# Substitutions in a nanobody directed at a Bacteroidota lipoprotein

The target is a lipoprotein, or possibly one domain of it, from an unclassified member of the Bacteroidota. Its modelled binding site combines hydrophobic side chains from helices and strands with loops rich in polar and acidic residues.

Target sequence: MRKINLLILLLTLFFTSCTITQEFHFKKNFSGSAKITIDMGTFIDMMAGMDSTGTQSAGLKDSLDFAFEESAEKLEEVGVTNIEYGWQNNDKIMFLSYDFADVEVLNKAMNASDDGNSSFIKNEDNDDHVYFVRNGKTLIYEGVKSQNDSLSSNEMASMKDYYKYKLIFTFDRKVKSLDNPNISLSEDKKKATLSASLFDVIRPEYNSTIKFKLK

Starting nanobody sequence: QVQLQESGGGLVQAGGSLRLSCAASGRGVVIFEMGWFRQAPGKEREFVAAVTLPRGNTYNADSVKGRFTISRDNAKNTVSLQMNSLKPEDTAVYYCAAFGKIRGGFYFFIYWGQGTQVTVSS

This is the structural model for those sequences.
Amino acid sequence: MRKINLLILLLTLFFTSCTITQEFHFKKNFSGSAKITIDMGTFIDMMAGMDSTGTQSAGLKDSLDFAFEESAEKLEEVGVTNIEYGWQNNDKIMFLSYDFADVEVLNKAMNASDDGNSSFIKNEDNDDHVYFVRNGKTLIYEGVKSQNDSLSSNEMASMKDYYKYKLIFTFDRKVKSLDNPNISLSEDKKKATLSASLFDVIRPEYNSTIKFKLK
Amino acid sequence: QVQLQESGGGLVQAGGSLRLSCAASGRGVVIFEMGWFRQAPGKEREFVAAVTLPRGNTYNADSVKGRFTISRDNAKNTVSLQMNSLKPEDTAVYYCAAFGKIRGGFYFFIYWGQGTQVTVSS
């Protein structure tokens, strides 16, 4: 018992994870809202170890601010409403949220916010991904996978222990069934949650497809 | 995967100049900043200069301010470091670095080149 409590305390001392939270709310008519939250704190702290003046980190934040502004402009063009974005928690947490009228608009918004415009290497193919397919009261979600199955050793070293992913669906309708064992469903059957390492969910073998049958 | 290839290192006399280049290639990434770090024998790797993308704002460490100029060539996906008024204390392995994320995701990485040796003789 004391060893378990000490381990829990040591884990809280060592982990300040970078958490990416993707939230979707669907009303009965399949309009709703979307929000992404990106906790950058662990990444920013790692970068500070290589530049104690903070000069490089300030430049990176400016680049990210510009990318967000571009994403918000593109979101206006695809027909979402109530677009909100910014920084929270002493400029360590980024967020972007909006409302959508239907699944078709949601797909366009998610592709527009997936940002290819700020890339230095912009000659890569930028095929749109179909995140959601709706057929009546059936909703299918397909998460994006890594385009390249291999990560460099540097990418692996900087990511392995620090990145967490949460995917949250809330519905005005009850979930009759879902087909993914990685998803937990709330007692009232209106909230479905996936929590995993970001490393796992981006790999091709991870099951990130969820078929919701709603009432 | 991202690859960074440095070039332009070598031996130069104190007071001389060198120009380093870093070519970036790869797929599936978004790069927000590129720059140069250096590591002298027995010392920690230290920041030298960076340029933001796409705006092109530049940042320099105090130790190289006024002597080194970082620039970019978006058409060639390259970043260059013009090093003037070189001193023996500038002797180090110079590493290109890129700060970015995997496209379609929201996690951030540092990509490192293999390094190029710069030696400044007194």
């Amino acid at each position: 018992m004391r060893k378990i409590n000490l381990l829990i305390l040591l884990l809280t001392l060592f982990f300040t994870s970078c958490t990416i939270t993707q939230e979707f709310h669907f009303k009965k008519n399949f309009s709703g809202s979307a929000k992404i939250t990106i906790d950058m704190g662990t990444f920013i702290d790692m970068m500070a170890g290589m530049d104690s003046t903070g000069t490089q980190s300030a430049g990176l934040k400016d680049s990210l601010d510009f990318a967000f502004e571009e994403s918000a402009e593109k979101l206006e063009e695809v027909g979402v409403t109530n677009i909100e974005y910014g920084w929270q928690n002493n400029d360590k947490i980024m967020f972007l949220s909006y409302d959508f009228a239907d699944v078709e608009v949601l797909n366009k918004a998610m592709n527009a916010s997936d940002d290819g415009n700020s890339s230095f290497i912009k000659n890569e193919d930028n095929d749109d991904h179909v995140y959601f397919v709706r057929n009546g009261k059936t909703l299918i979600y397909e998460g994006v996978k890594s385009q390249n199955d291999s990560l460099s050793s540097n990418e692996m070293a900087s990511m392995k222990d620090y990145y967490k992913y949460k995917l949250i669906f809330t519905f005005d309708r009850k979930v009759k069934s879902l087909d993914n064992p990685n998803i937990s469903l709330s007692e009232d059957k209106k909230k479905a949650t996936l929590s995993a390492s970001l490393f796992d969910v981006i790999r091709p073998e991870y099951n990130s497809t969820i078929k919701f049958k709603l009432k | 995967q991202v690859q960074l290839q440095e070039s332009g290192g070598g031996l130069v006399q104190a007071g001389g100049s060198l120009r380093l280049s870093c070519a970036a290639s790869g797929r599936g990434v978004v790069i927000f900043e590129m720059g140069w770090f250096r590591q002298a024998p027995g010392k920690e790797r230290e920041f030298v200069a960076a340029v933001t993308l796409p705006r092109g704002n530049t940042y320099n460490a105090d130790s190289v301010k006024g002597r080194f100029t970082i620039s970019r060539d978006n058409a060639k996906n390259t970043v260059s470091l013009q090093m003037n008024s070189l001193k023996p204390e500038d002797t180090a392995v110079y590493y290109c670095a890129a700060f970015g994320k995997i496209r379609g995701g929201f996690y951030f990485f540092i990509y490192w080149g293999q390094g190029t040796q710069v030696t400044v003789s007194s």

All structures and outcomes here come from a structure prediction model, and real binding may differ. Residues are numbered sequentially along each chain, without an antibody numbering scheme. Substitutions are always in the binder, and each round is compared with the parent sequence, the best design up to that point.

Round 1. Arg27Leu in CDR1 and Tyr107His in CDR3 give a poorer predicted binder. In the parent, Arg27 forms a salt bridge with target Asp125, while Tyr107 lies against target Ile20, Tyr163, Leu198 and Ile202. Leucine has no charge and histidine is less hydrophobic than tyrosine, so either could be costly, but the variant cannot be placed reliably enough to tell.

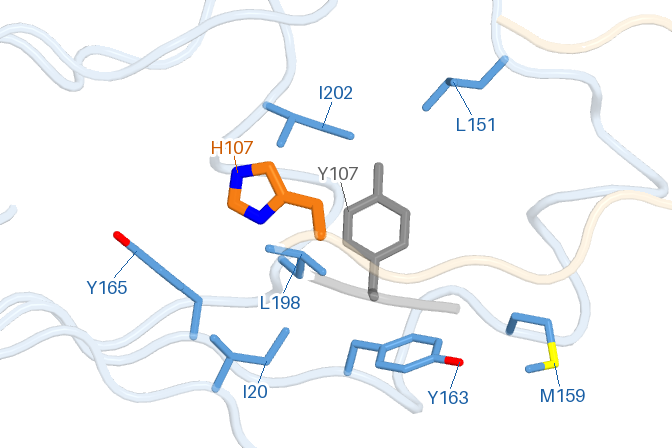
Tyr107His, with the old side chain in gray, the new in orange, and target residues including Ile20, Tyr163 and Leu198 in blue. Throughout, dashed lines are the polar contacts of just the one model drawn; some don't hold up in repeat predictions, and the text doesn't count them.

Round 2. With Tyr59Thr in CDR2 and Phe109Asp in CDR3, predicted affinity falls sharply. The parent's Tyr59 rests on target Thr55 and Gly59 in a helix, and its Phe109 grazes target Phe43. The variant's position is uncertain, though losing both rings and bringing a charge near a hydrophobic surface are plausible penalties.

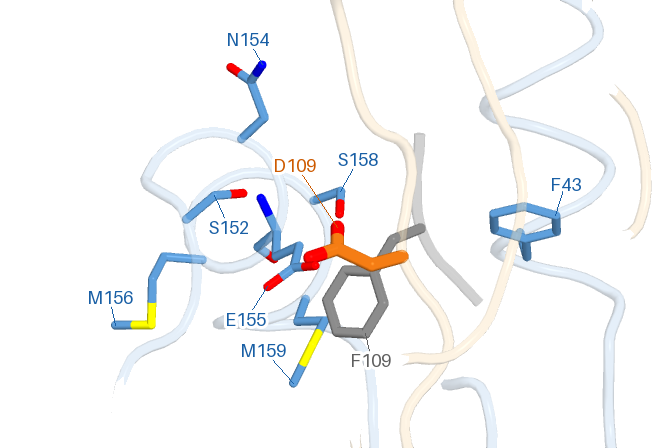
Phe109Asp, with the variant laid onto the parent's pose, near target Phe43, Glu155 and Met159.

Round 3. Gly104Asn in CDR3 leaves predicted affinity about the same, and the starting sequence remains the parent. Glycine's backbone hydrogen bond to target Asp114 gives way to contact with target Asn111 and hydrogen bonds to Ser113 and Tyr131. New polar bonds may only repay the cost of stripping water from the groups involved.

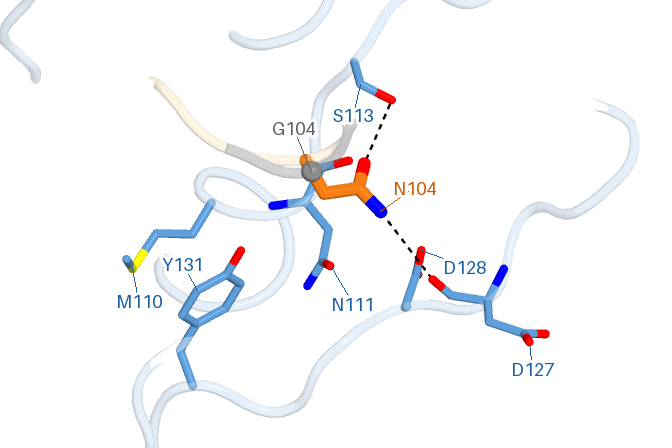
Gly104Asn, with the old binder laid onto the new pose, near target Asn111, Ser113 and Tyr131.

Round 4. Phe32Leu in CDR1 makes predicted binding much stronger and is carried forward. Phenylalanine touches Leu64 and Ala67 on a target helix and bonds through its backbone to Ser63, whereas leucine keeps only the Ala67 contact. Next door, binder Glu33 moves its hydrogen bond from target Gln56 to Ser63, and binder Phe37 gains contact with target Met47. The smaller hydrophobic side chain may let its neighbours settle better against the helices.

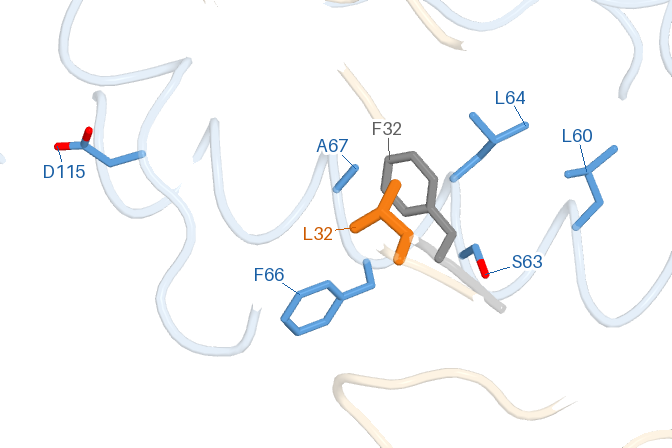
Phe32Leu beside target Ser63, Leu64 and Ala67.

Round 5. Predicted affinity rises with Ile102Met and Arg103Lys in CDR3, and both join the parent sequence. Ile102 only brushes target Leu151 and Ile202, while the longer, flexible methionine rests against target Ser146 and Ile202. Lys103 stays in contact with target Asp114 and the Asp127 backbone, but lacks arginine's salt bridges to Asp114 and Asp128. This comparison alone cannot divide the credit.

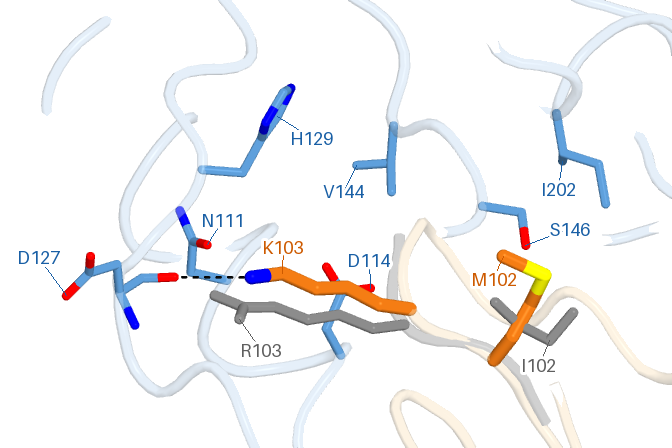
Ile102Met and Arg103Lys with target Asp114, Asp127, Ser146 and Ile202.

Round 6. Lys103Arg has little effect on predicted binding, so lysine stays. Either side chain hydrogen-bonds to the backbone of target Asp127. Because this variant keeps Met102 while restoring arginine, it points to methionine as the source of the previous gain.

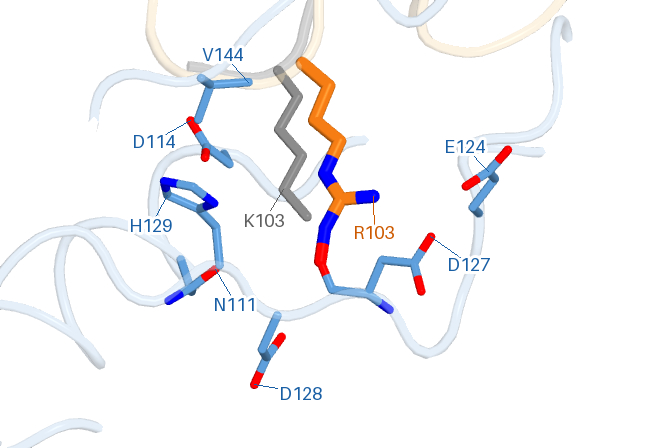
Lys103Arg near target Asp114, Asp127 and Asp128.

Round 7. Leu53Gly in CDR2 and Met102Leu in CDR3 produce a far poorer predicted binder. Leu53 sits against Phe120 in a target loop, which glycine hardly reaches. Leu102 keeps the contact with target Ile202 but loses Ser146. Reduced packing at either position, or a floppier CDR2, could be responsible.

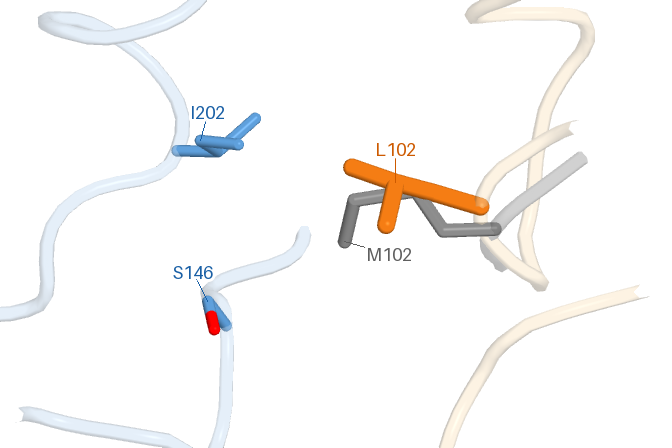
Met102Leu beside target Ser146 and Ile202.

Round 8. When Gly104Asn is paired with Phe109Leu, predicted binding is weaker. Asn104 keeps the backbone bond to target Asp114 and adds contact with Val144. The parent's Phe109 now lies against target Tyr163, Leu198 and Phe199, whereas leucine only skims Met159 and Tyr163. Since Gly104Asn alone is neutral in an earlier parent, the missing aromatic ring is the likelier cause.

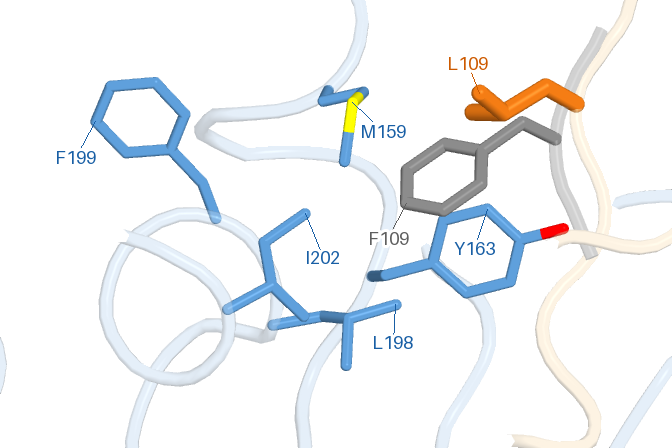
Phe109Leu near target Tyr163, Leu198 and Phe199.

Round 9. Predicted affinity falls with Lys101Asn and Lys103Asn in CDR3. The lysines hydrogen-bond to the target backbone at Ser113 and Asp127, respectively. Asn101 makes no consistent contact, and Asn103 makes only marginal ones. Short, neutral side chains probably lack the reach and charge that suit this acidic loop region.

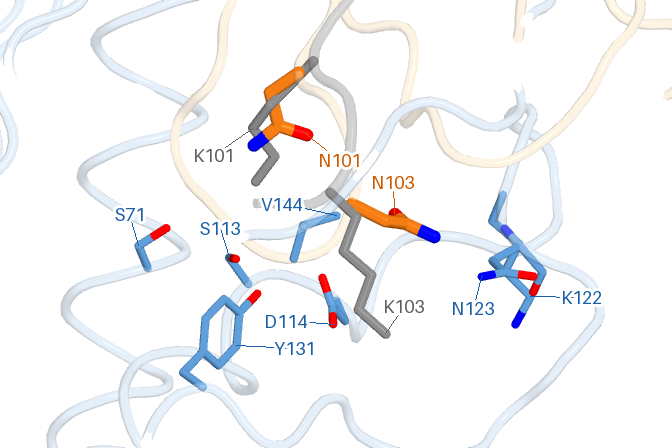
Lys101Asn and Lys103Asn near target Ser113, Asp114 and Asn123.

Round 10. Val30Arg in CDR1 and Ile110Phe in CDR3 make a comparable predicted binder, and neither is kept. Val30 touches target Gly116 and Ser119; arginine retains Ser119 and adds a salt bridge to Glu70 and a bond to the Ser118 backbone. Phe110 keeps contact with target Phe43 and adds Leu60, but loses a backbone bond to Tyr163. These changes may cancel, or each may matter little.

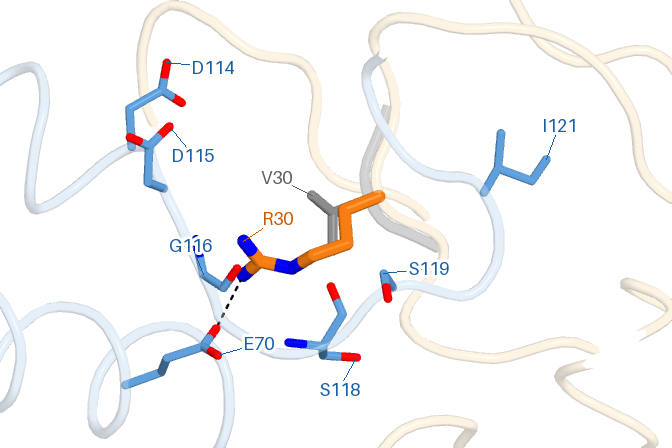
Val30Arg with target Glu70, Ser118 and Ser119.

Round 11. With Leu53Val and Tyr107Pro, predicted binding is much weaker. Valine still reaches target Phe120. In the parent, Tyr107 hydrogen-bonds to target Gln22 and Tyr165 and lies against Tyr165, Leu198 and Ile202; proline instead touches target Ile20 and Ile38. Proline lacks the hydroxyl and constrains the backbone, so it may reshape CDR3, although valine could also contribute.

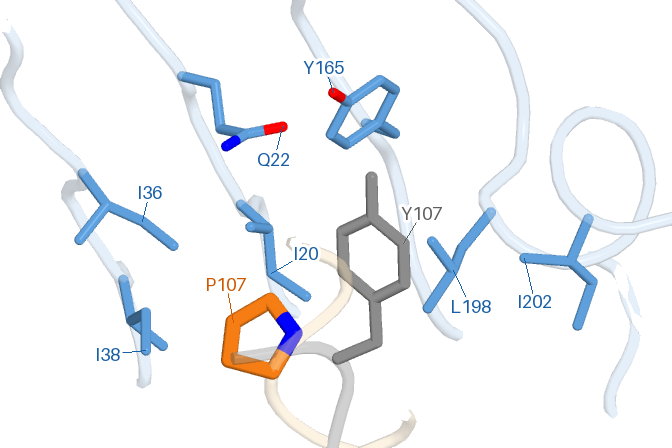
Tyr107Pro among target Ile20, Gln22, Ile38 and Tyr165.

Round 12. Pro54Ile in CDR2 and Phe106Leu in CDR3 bring a steep fall in predicted affinity. Ile54 retains proline's contacts with target Phe66 and Ser118. Phe106 spans target Ile36, Phe68, Ser71, Leu96 and Ser113, of which leucine reaches only Ile36 and Phe68. An underfilled hydrophobic pocket is a reasonable explanation, and losing proline's rigidity may add to it.

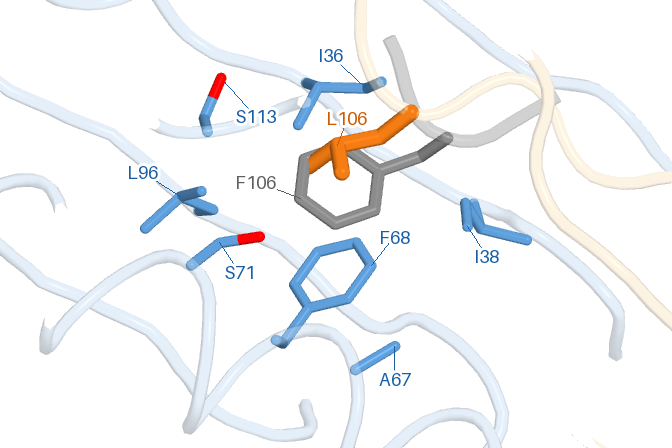
Phe106Leu among target Ile36, Phe68, Ser71 and Leu96.

Round 13. The variant carrying Leu53Met and Tyr107Arg is a much poorer predicted binder. Methionine preserves the contact with target Phe120. Arg107 still touches target Tyr165 and Leu198, but loses Ile202 and trades tyrosine's hydrogen bonds for one to the backbone of target Val144. A charge in these largely hydrophobic surroundings is probably costly, though its effect is not isolated.

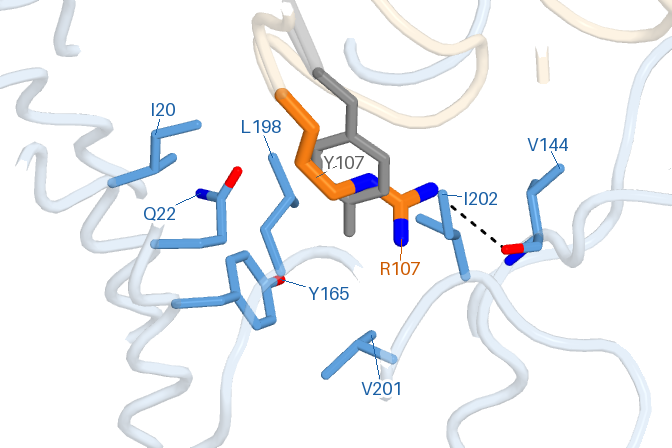
Tyr107Arg with target Val144, Tyr165, Leu198 and Ile202.

Round 14. Predicted binding is far weaker with Gly26Pro and Leu32Asp in CDR1. In the parent, Gly26 just reaches target Ile121 and Leu32 rests on target Ala67. No dependable arrangement emerges for the variant. Aspartate would put a charge at a nonpolar contact, and proline could distort the loop.

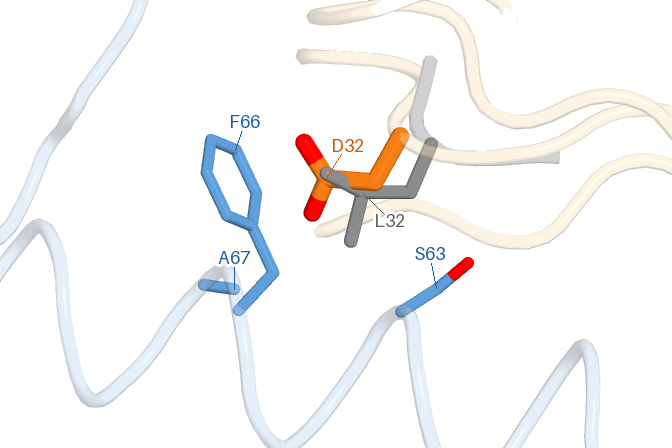
Leu32Asp near target Ser63, Phe66 and Ala67.

Round 15. Gly104Asn and Gly105Thr give a better predicted binder, which becomes the parent sequence. Both glycines lose their backbone bonds to target Asp114; Asn104 now meets target Asn111, and Thr105 lightly touches target Tyr131 and Val144. Binder Lys101 gains a salt bridge to target Asp114, and binder Phe108 a backbone bond to target Tyr163. Replacing adjacent glycines may steady CDR3. Threonine is never tested alone, so the gain could depend on the pair.

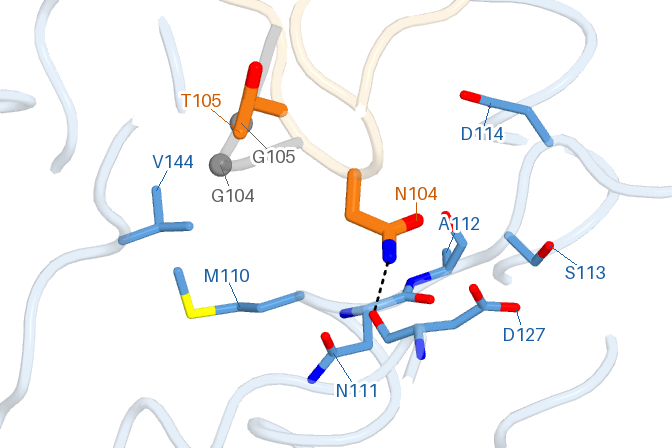
Gly104Asn and Gly105Thr, with the old binder laid onto the new pose, near target Asn111, Asp114 and Val144.

Round 16. Arg27Asn and Val29Ile in CDR1 leave predicted affinity essentially level and are not kept. Asn27 gives up arginine's contact with target Asn123 and its salt bridge to Glu124, while residue 29 stays at the fringe of the interface. That salt bridge appears dispensable, at least in this pairing.

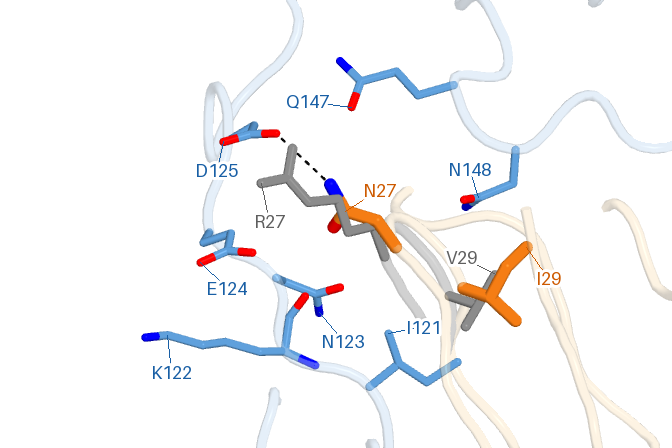
Arg27Asn and Val29Ile near target Ile121, Asn123 and Glu124.

The best design overall comes from round 15. It carries Phe32Leu, Ile102Met, Arg103Lys, Gly104Asn and Gly105Thr, and is a far better predicted binder than the starting nanobody.

Final sequence: QVQLQESGGGLVQAGGSLRLSCAASGRGVVILEMGWFRQAPGKEREFVAAVTLPRGNTYNADSVKGRFTISRDNAKNTVSLQMNSLKPEDTAVYYCAAFGKMKNTFYFFIYWGQGTQVTVSS

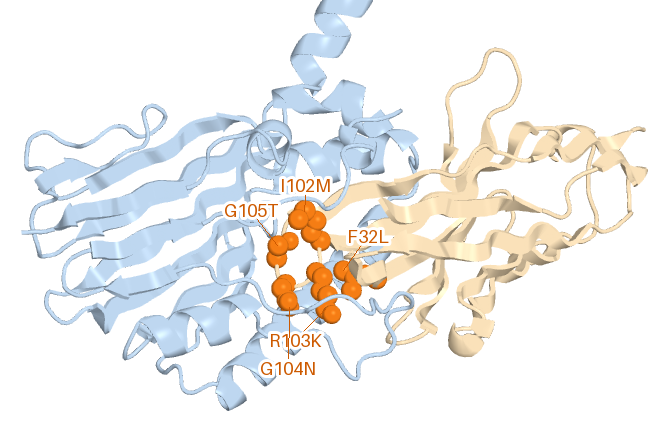
The final complex, with the target in pale blue, the binder in pale orange and side chains that differ from the start as orange spheres.

Against this target, the predictions favor an aromatic CDR3 that fills the hydrophobic surface formed by strands and helices. Binder Phe106 and Phe108 sit around target Ile38 and Phe68, while binder Tyr107 and Phe109 meet target Leu198 and nearby tyrosines. Every variant altered at 106, 107 or 109 has weaker predicted binding, although each also carries a second substitution.

Around that core, the predictions favor leucine over phenylalanine at binder position 32, methionine at 102, and asparagine with threonine at 104 and 105. They also support keeping Leu53 against target Phe120, Tyr59 against the helix at target Gly59, and long basic side chains at binder positions 101 and 103, with lysine or arginine serving at 103. They argue against shrinking the core aromatics, placing charges at hydrophobic contacts or introducing proline into the binding loops, and extra polar contacts do not by themselves ensure higher predicted affinity.